The target is a DUF982 domain-containing protein from the Rhizobium/Agrobacterium group: MIIQKSDRCADVVWAEPVMIQLRQGEPEKISGPLQALNCLAQRWPEAEGEQYWKAKKLCMAALGERIPCAGVRDAFVAAAAEAHMLVTRN

The starting binder was a nanobody (VHH): QVQLVESGGGLVQAEGSLRLSCLVSGDVNFYLYAGWYRQAPGKQREFVARINIFGEIEYADSVRGRFTISKDNSKKTLYLQMGSLQPEDTAVYYCRLEGRRDYWGQGTQVTVSS

Here is the predicted structure of the unmutated complex.
């Protein structure tokens, strides 16, 4: 078994979570890149759009440790805004 | 604690079919890809097929059109349906989960006779 040696993007917790409103249900707090990937993969309503595609590619690359984890939050926010799911509240 | 157990390998005549299964046990945090690789005697392990967390599927050119990868999340099982088998497909087949960690099965032998 090989132990991963670097900062793991999957363990990152954002200081400022992203609040989103999915098609049905209560607003959700997305607190890191892993939660963002799962949301994009399993719960995104239309799975289309330029910002969605960019966020998907960035999340896959970052969580696969091909690129730094920086920028995942901003990409996720842009995708959520594009899909009209971004909630601005405390 | 994650284990991958392959089954379904065996001896089959050319043009025959086999279905490989890979049972995933344990608590997998997440994965980016679930897939199949193979290694023939004297050769390097090579990619066969994989499916990513978004459900997108990739095949090696050598198996495209003959093999089909699928999964059943309720059974925690990954499948490889192999058709039109040829002697060149003879190899040990391994399933793999790639994500936070890499997990490999022990492999199952597929032997295709002419």
């Amino acid at each position: 078994m090989i132990i991963q040696k670097s900062d793991r993007c999957a363990d990152v917790v954002w200081a400022e979570p992203v609040m989103i409103q999915l098609r049905q249900g209560e607003p959700e707090k997305i607190s890191g890149p892993l939660q963002a990937l799962n949301c994009l993969a399993q719960r995104w309503p239309e799975a289309e759009g330029e910002q969605y595609w960019k966020a998907k590619k960035l999340c896959m690359a970052a969580l696969g440790e091909r690129i730094p984890c920086a920028g995942v939050r901003d990409a996720f926010v842009a995708a959520a805004a594009e899909a009209h799911m971004l909630v601005t509240r405390n | 604690q994650v284990q991958l157990v392959e089954s379904g390998g065996g001896l089959v005549q050319a043009e025959g079919s086999l279905r490989l299964s890979c049972l995933v046990s344990g608590d997998v945090n997440f994965y980016l890809y679930a897939g199949w690789y193979r290694q023939a005697p004297g050769k390097q392990r090579e990619f066969v097929a994989r499916i990513n967390i978004f459900g997108e599927i990739e095949y090696a050119d050598s198996v495209r059109g003959r093999f089909t990868i699928s999964k059943d999340n309720s059974k925690k099982t990954l499948y490889l349906q192999m058709g039109s088998l040829q002697p060149e497909d003879t190899a040990v087949y391994y399933c793999r989960l790639e994500g936070r960690r890499d997990y490999w099965g022990q492999g199952t032998q597929v032997t295709v006779s002419s």

Residues are numbered sequentially along each chain, not by an antibody scheme. The site on the target was mostly helical, with hydrophobic L34, L37, L40, A41, M60 and L63 alongside polar Q35, N38 and Q42 and charged K56. It also took in Y52, A10, D11 and the loop residue R8.

At the start, the binder's CDR1 laid F30 against target A10 and L34, L32 against M60 and L63, and Y33 against M60. In CDR2, N52 met target M60, I53 met L37 and A41, and F54 spanned L37, L40, A41, K56 and M60. Salt bridges joined binder E56 to target K56 and binder R100, in CDR3, to target D11.

All structures and effects of sequence changes described here were computed, not measured. Each trial made replacements in the parent, the best design up to that point, and was compared with it.

## Trial 1: F30N

F30N, in CDR1, was predicted to destabilize the complex. The small polar side chain kept contact with target L34 but lost A10, and the binder shifted. Its I53 reached target N38 and Q42, and its G99 backbone hydrogen-bonded to target R8. Those gains apparently did not make up for losing both the contact of binder Y33 with target M60 and the salt bridge from R100 to target D11.

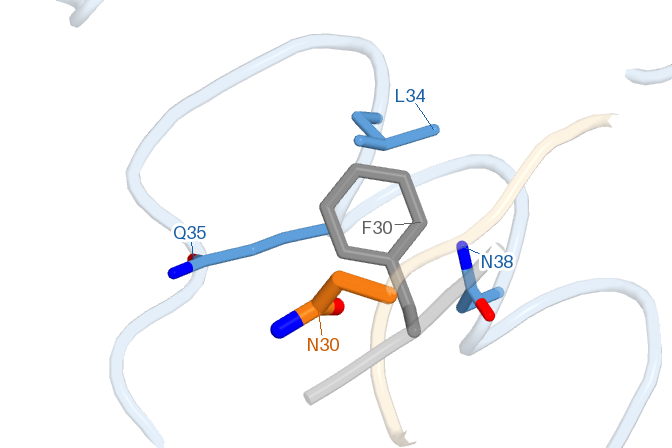
F30N near target L34, Q35 and N38, with the old binder laid onto the new pose, the old side chain gray, the new one orange and target residues blue. Only one of the repeated predictions is pictured each time, with dashes for its possible hydrogen bonds; the text follows the consensus of the predictions, so the two can differ.

## Trial 2: F30N+I53V+I57T

Predicted affinity was higher with F30N+I53V+I57T, which became the parent. The binder shifted, and N30 now lay against target L34, Q35 and N38, a partly polar patch that plausibly suits an amide. The shorter V53 still covered target L37 and A41, while position 57, also in CDR2, stayed off the interface. The backbones of binder Y31 and G99 gained hydrogen bonds to target N38 and R8, respectively.

F30N alone had been unfavorable, so its companions changed the result, though their separate contributions are unknown.

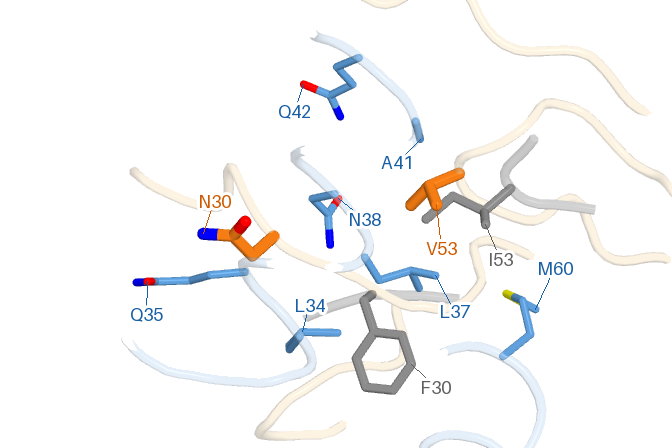
I53V and F30N with target L34, Q35, L37, N38, A41, Q42 and M60.

## Trial 3: N30Y+L32F+V53A

N30Y+L32F+V53A was predicted to diminish binding. Y30 kept the same target neighbors as asparagine. F32 traded target M60 for L34 while retaining L63, and A53 only grazed target L37, N38 and A41. Alanine may be too short to cover that surface, but any of the three replacements could have contributed.

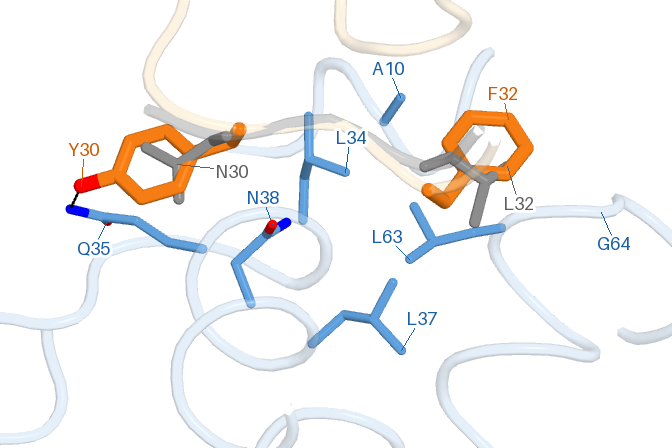
L32F and N30Y with target A10, L34, Q35, L37, N38, L63 and G64.

## Trial 4: N30I

On its own, N30I was predicted to be deleterious. Isoleucine held on to hydrophobic target L34 but lost Q35 and N38. In this parent, reaching those polar neighbors seems to have been worth more than added hydrophobicity.

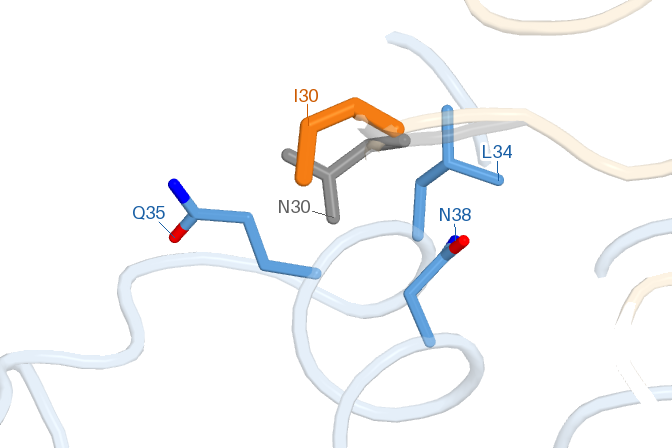
N30I beside target L34, Q35 and N38.

## Trial 5: G99H

G99H, in CDR3, was predicted to destabilize the complex severely. The glycine's backbone hydrogen bond to target R8 disappeared, and histidine merely brushed target R8 and L34. Binder N30 also lost target Q35. Glycine takes little room and allows unusual backbone angles, either of which may have let this loop approach the target.

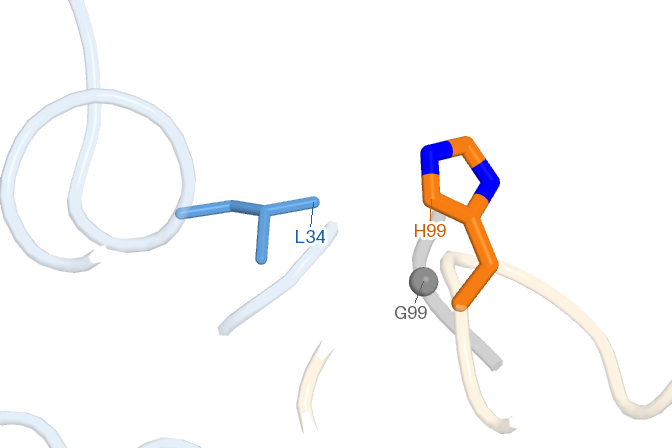
G99H beside target L34.

## Trial 6: F54E+G99Y+R100M

With F54E+G99Y+R100M, predicted affinity was far lower. The binder could no longer be placed reliably, so its new contacts are unknown. In the parent, F54 had covered a largely hydrophobic patch, and the backbones of G99 and R100 had bonded to target R8. A charge in that patch and a ring in place of glycine are both plausible causes.

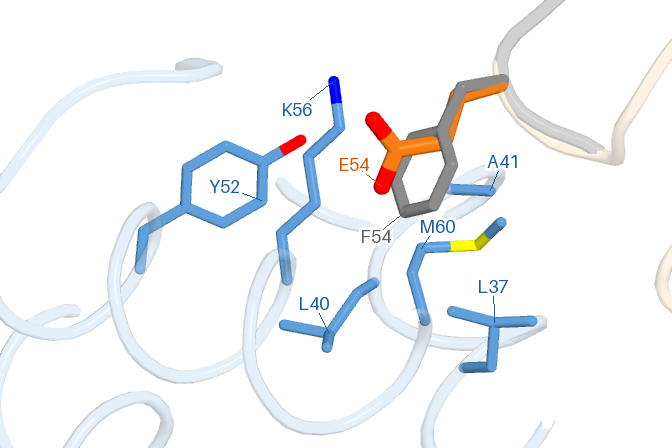
F54E laid onto the parent's pose, with target L37, L40, A41, Y52, K56 and M60.

## Trial 7: N30F+Y31F+V53I

The combination N30F+Y31F+V53I was predicted to diminish binding. It restored two starting residues: F30 met target L34 and L37 but gave up Q35 and N38, while I53 had the same partners as valine. F31 lost the backbone hydrogen bond to target N38. CDR1 thus let go of the polar patch, which may explain the decline.

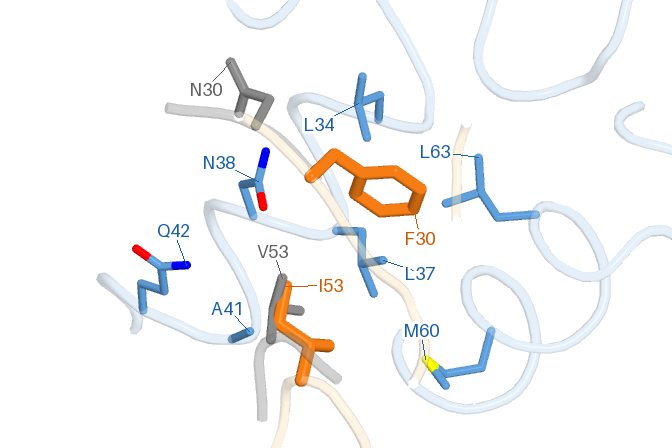
V53I and N30F with target L34, L37, N38, A41, Q42, M60 and L63.

## Trial 8: L32I

L32I was predicted to stabilize the complex and was carried forward. Leucine had touched target M60 and L63, whereas isoleucine touched L34, L37 and L63. The two are equally large, but isoleucine branches closer to the backbone, a shape that may fit better among these target leucines.

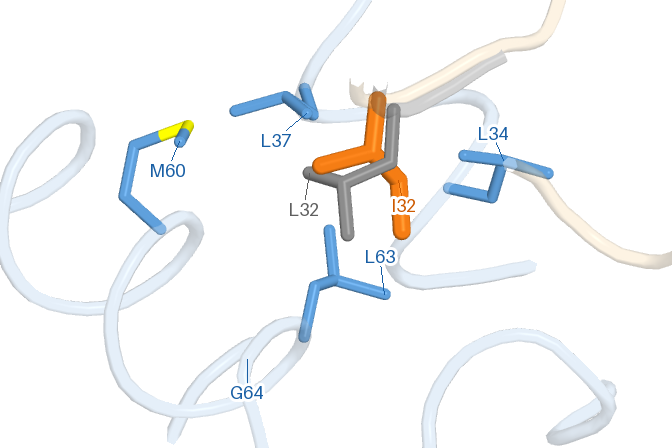
L32I among target L34, L37, M60, L63 and G64.

## Trial 9: I32T

Predicted affinity was lower after I32T. Threonine retained target L37 and L63 but lost L34. It branches like isoleucine but is shorter and carries a hydroxyl, suggesting that this spot needs hydrophobic bulk as well as the branch.

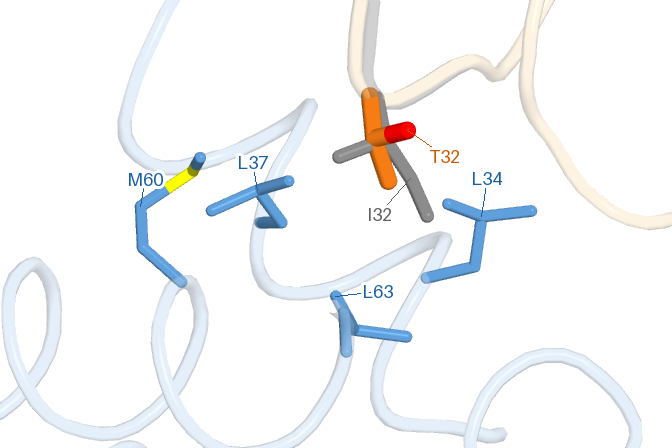
I32T among target L34, L37, M60 and L63.

## Trial 10: N29P

N29P, in CDR1, was predicted to be beneficial, and this design became the parent. Asparagine had only skimmed target N38 and Q42, and proline made no consistent contact, so the contacts do not explain the gain. Proline restricts the backbone and might have steadied the loop.

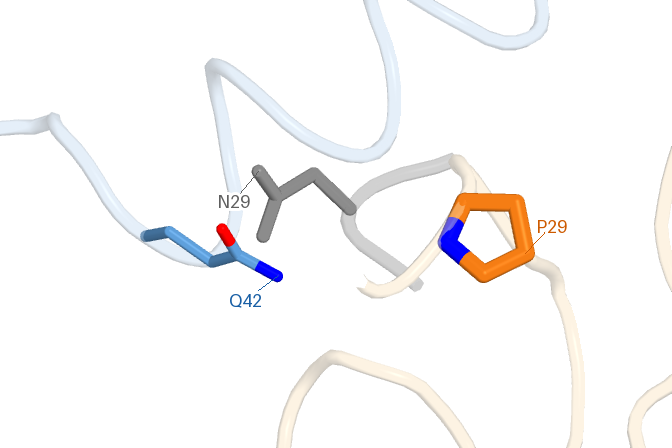
N29P near target Q42.

## Trial 11: R100N

R100N was predicted to be neutral, and the parent kept its arginine. Asparagine preserved the backbone hydrogen bond to target R8 and exchanged the salt bridge with D11 for contacts with A10 and L34. Binder V53 also gained target N38. The salt bridge therefore looks replaceable, at least when other contacts take over.

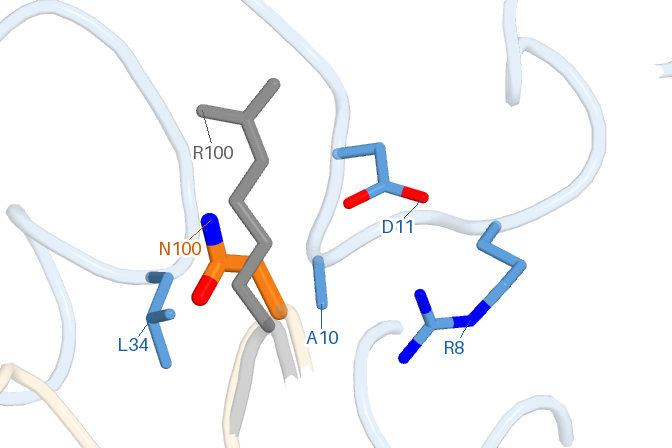
R100N with target R8, A10, D11 and L34.

## Trial 12: Y31S

Y31S was predicted to destabilize the complex. Serine made the same backbone hydrogen bond to target N38, so the contacts leave this loss unexplained. The tyrosine side chain may help support the shape of CDR1.

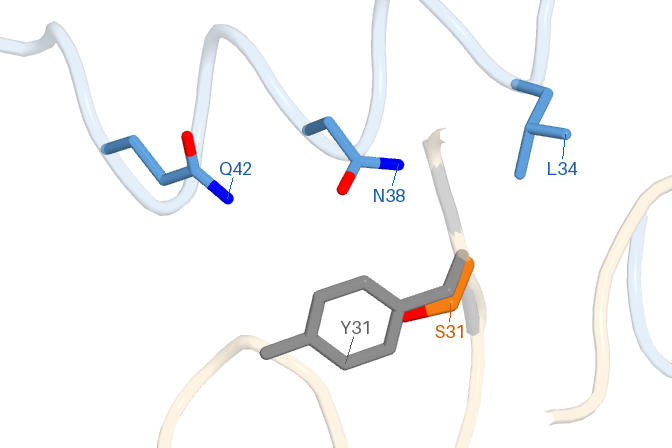
Y31S near target L34, N38 and Q42.

## Trial 13: Y31F+I32L+V53L

Y31F+I32L+V53L was predicted to diminish binding sharply. F31 kept the backbone bond to target N38. In this parent I32 touched target L37, M60 and L63, but L32 reached only L63. The larger L53 added target N38 to L37 and A41, while binder Y33 lost target M60 and binder E56 lost its salt bridge to target K56. The binder seems to have loosened around target K56 and M60, although no single replacement can be held responsible.

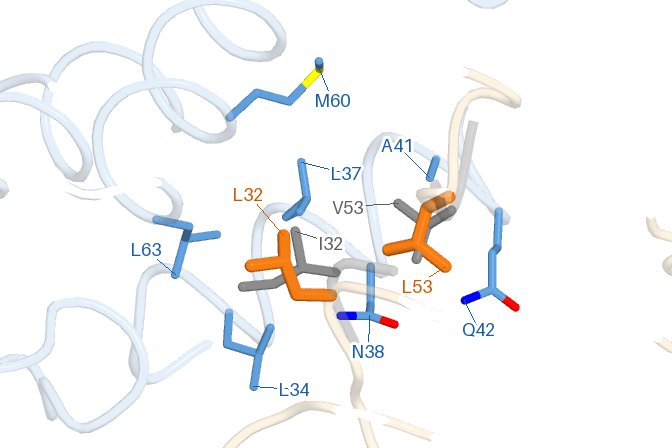
I32L and V53L with target L34, L37, N38, A41, Q42, M60 and L63.

## Trial 14: R101K

Predicted affinity was essentially unchanged by R101K, which was not kept. Neither side chain at this CDR3 position engaged the target consistently, and both carry a positive charge.

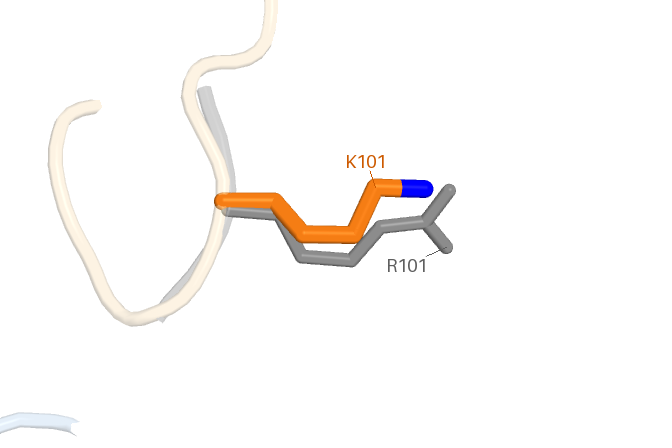
R101K, with no target residue close enough to be drawn.

## Trial 15: F54D

F54D, in CDR2, was predicted to be strongly deleterious. The ring had rested on target L37, L40, A41, K56 and M60, and with aspartate no dependable binding position emerged. Although target K56 was nearby, the patch is mostly hydrophobic, and a short, charged side chain probably could neither cover it nor shed its water cheaply. This also fits the result with glutamate in trial 6.

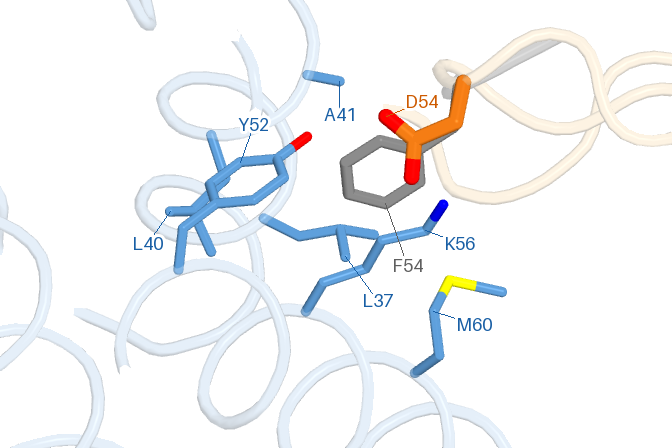
F54D laid onto the parent's pose, with target L37, L40, A41, Y52, K56 and M60.

## Trial 16: Y31S+V53D+G99S

Predicted affinity fell steeply with Y31S+V53D+G99S. The binder's placement became too uncertain to read contacts from. Y31S had already been unfavorable alone, and V53D put a charge where valine had met hydrophobic target L37 and A41. G99 only lightly touched target R8, A10 and L34 in this parent, but replacing it may still have strained the loop.

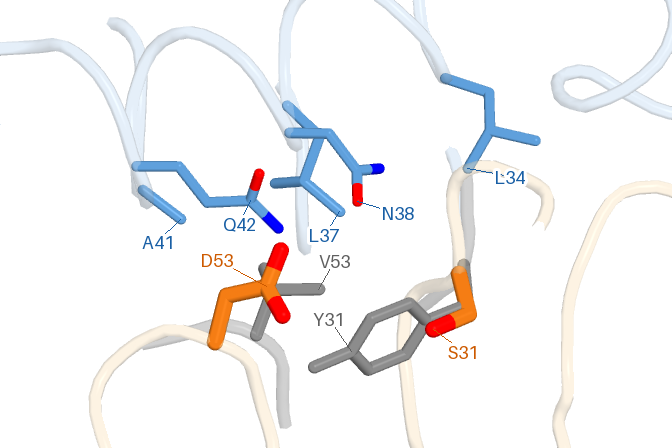
V53D and Y31S laid onto the parent's pose, with target L34, L37, N38, A41 and Q42.

## The design that emerged

The best design came from trial 10 and carried N29P+F30N+L32I+I53V+I57T: QVQLVESGGGLVQAEGSLRLSCLVSGDVPNYIYAGWYRQAPGKQREFVARINVFGETEYADSVRGRFTISKDNSKKTLYLQMGSLQPEDTAVYYCRLEGRRDYWGQGTQVTVSS

Its predicted affinity was far higher than the starting nanobody's, and its interface was modelled with confidence.

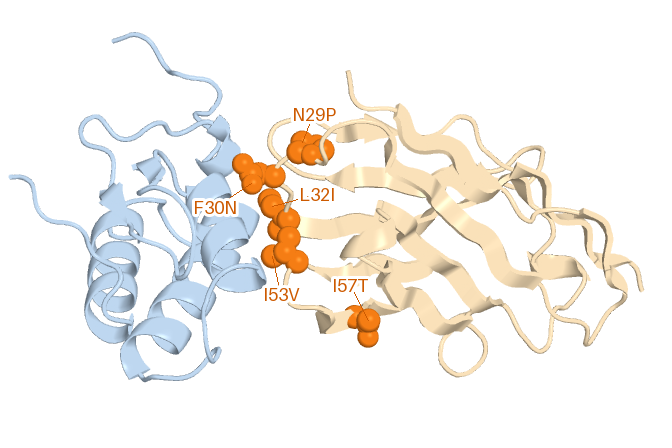
The whole final complex, with the target pale blue, the binder pale orange and side chains that differ from the start as orange spheres.

## What this target wants

The predictions favor hydrophobic cover for the target's helical patch: an aromatic ring at binder position 54 over target L37, L40, A41, K56 and M60, isoleucine at 32 against L37, M60 and L63, and a compact valine at 53 over L37 and A41. Binder Y33 and N52 added contacts with target M60, and E56 paired with target K56, though these three were never varied.

In CDR1, they favor proline at 29, tyrosine at 31 with its backbone bonded to target N38, and asparagine at 30 beside target L34 and N38, the last only in company with I53V+I57T. In CDR3, they favor glycine at 99, while position 100 bonded to target R8 through its backbone with either arginine or asparagine.

They argue against an acidic residue at binder position 54, threonine at 32, serine at 31, isoleucine at 30 and a bulky residue at 99. An acidic residue at 53 also looks risky, although it was tried only in combination.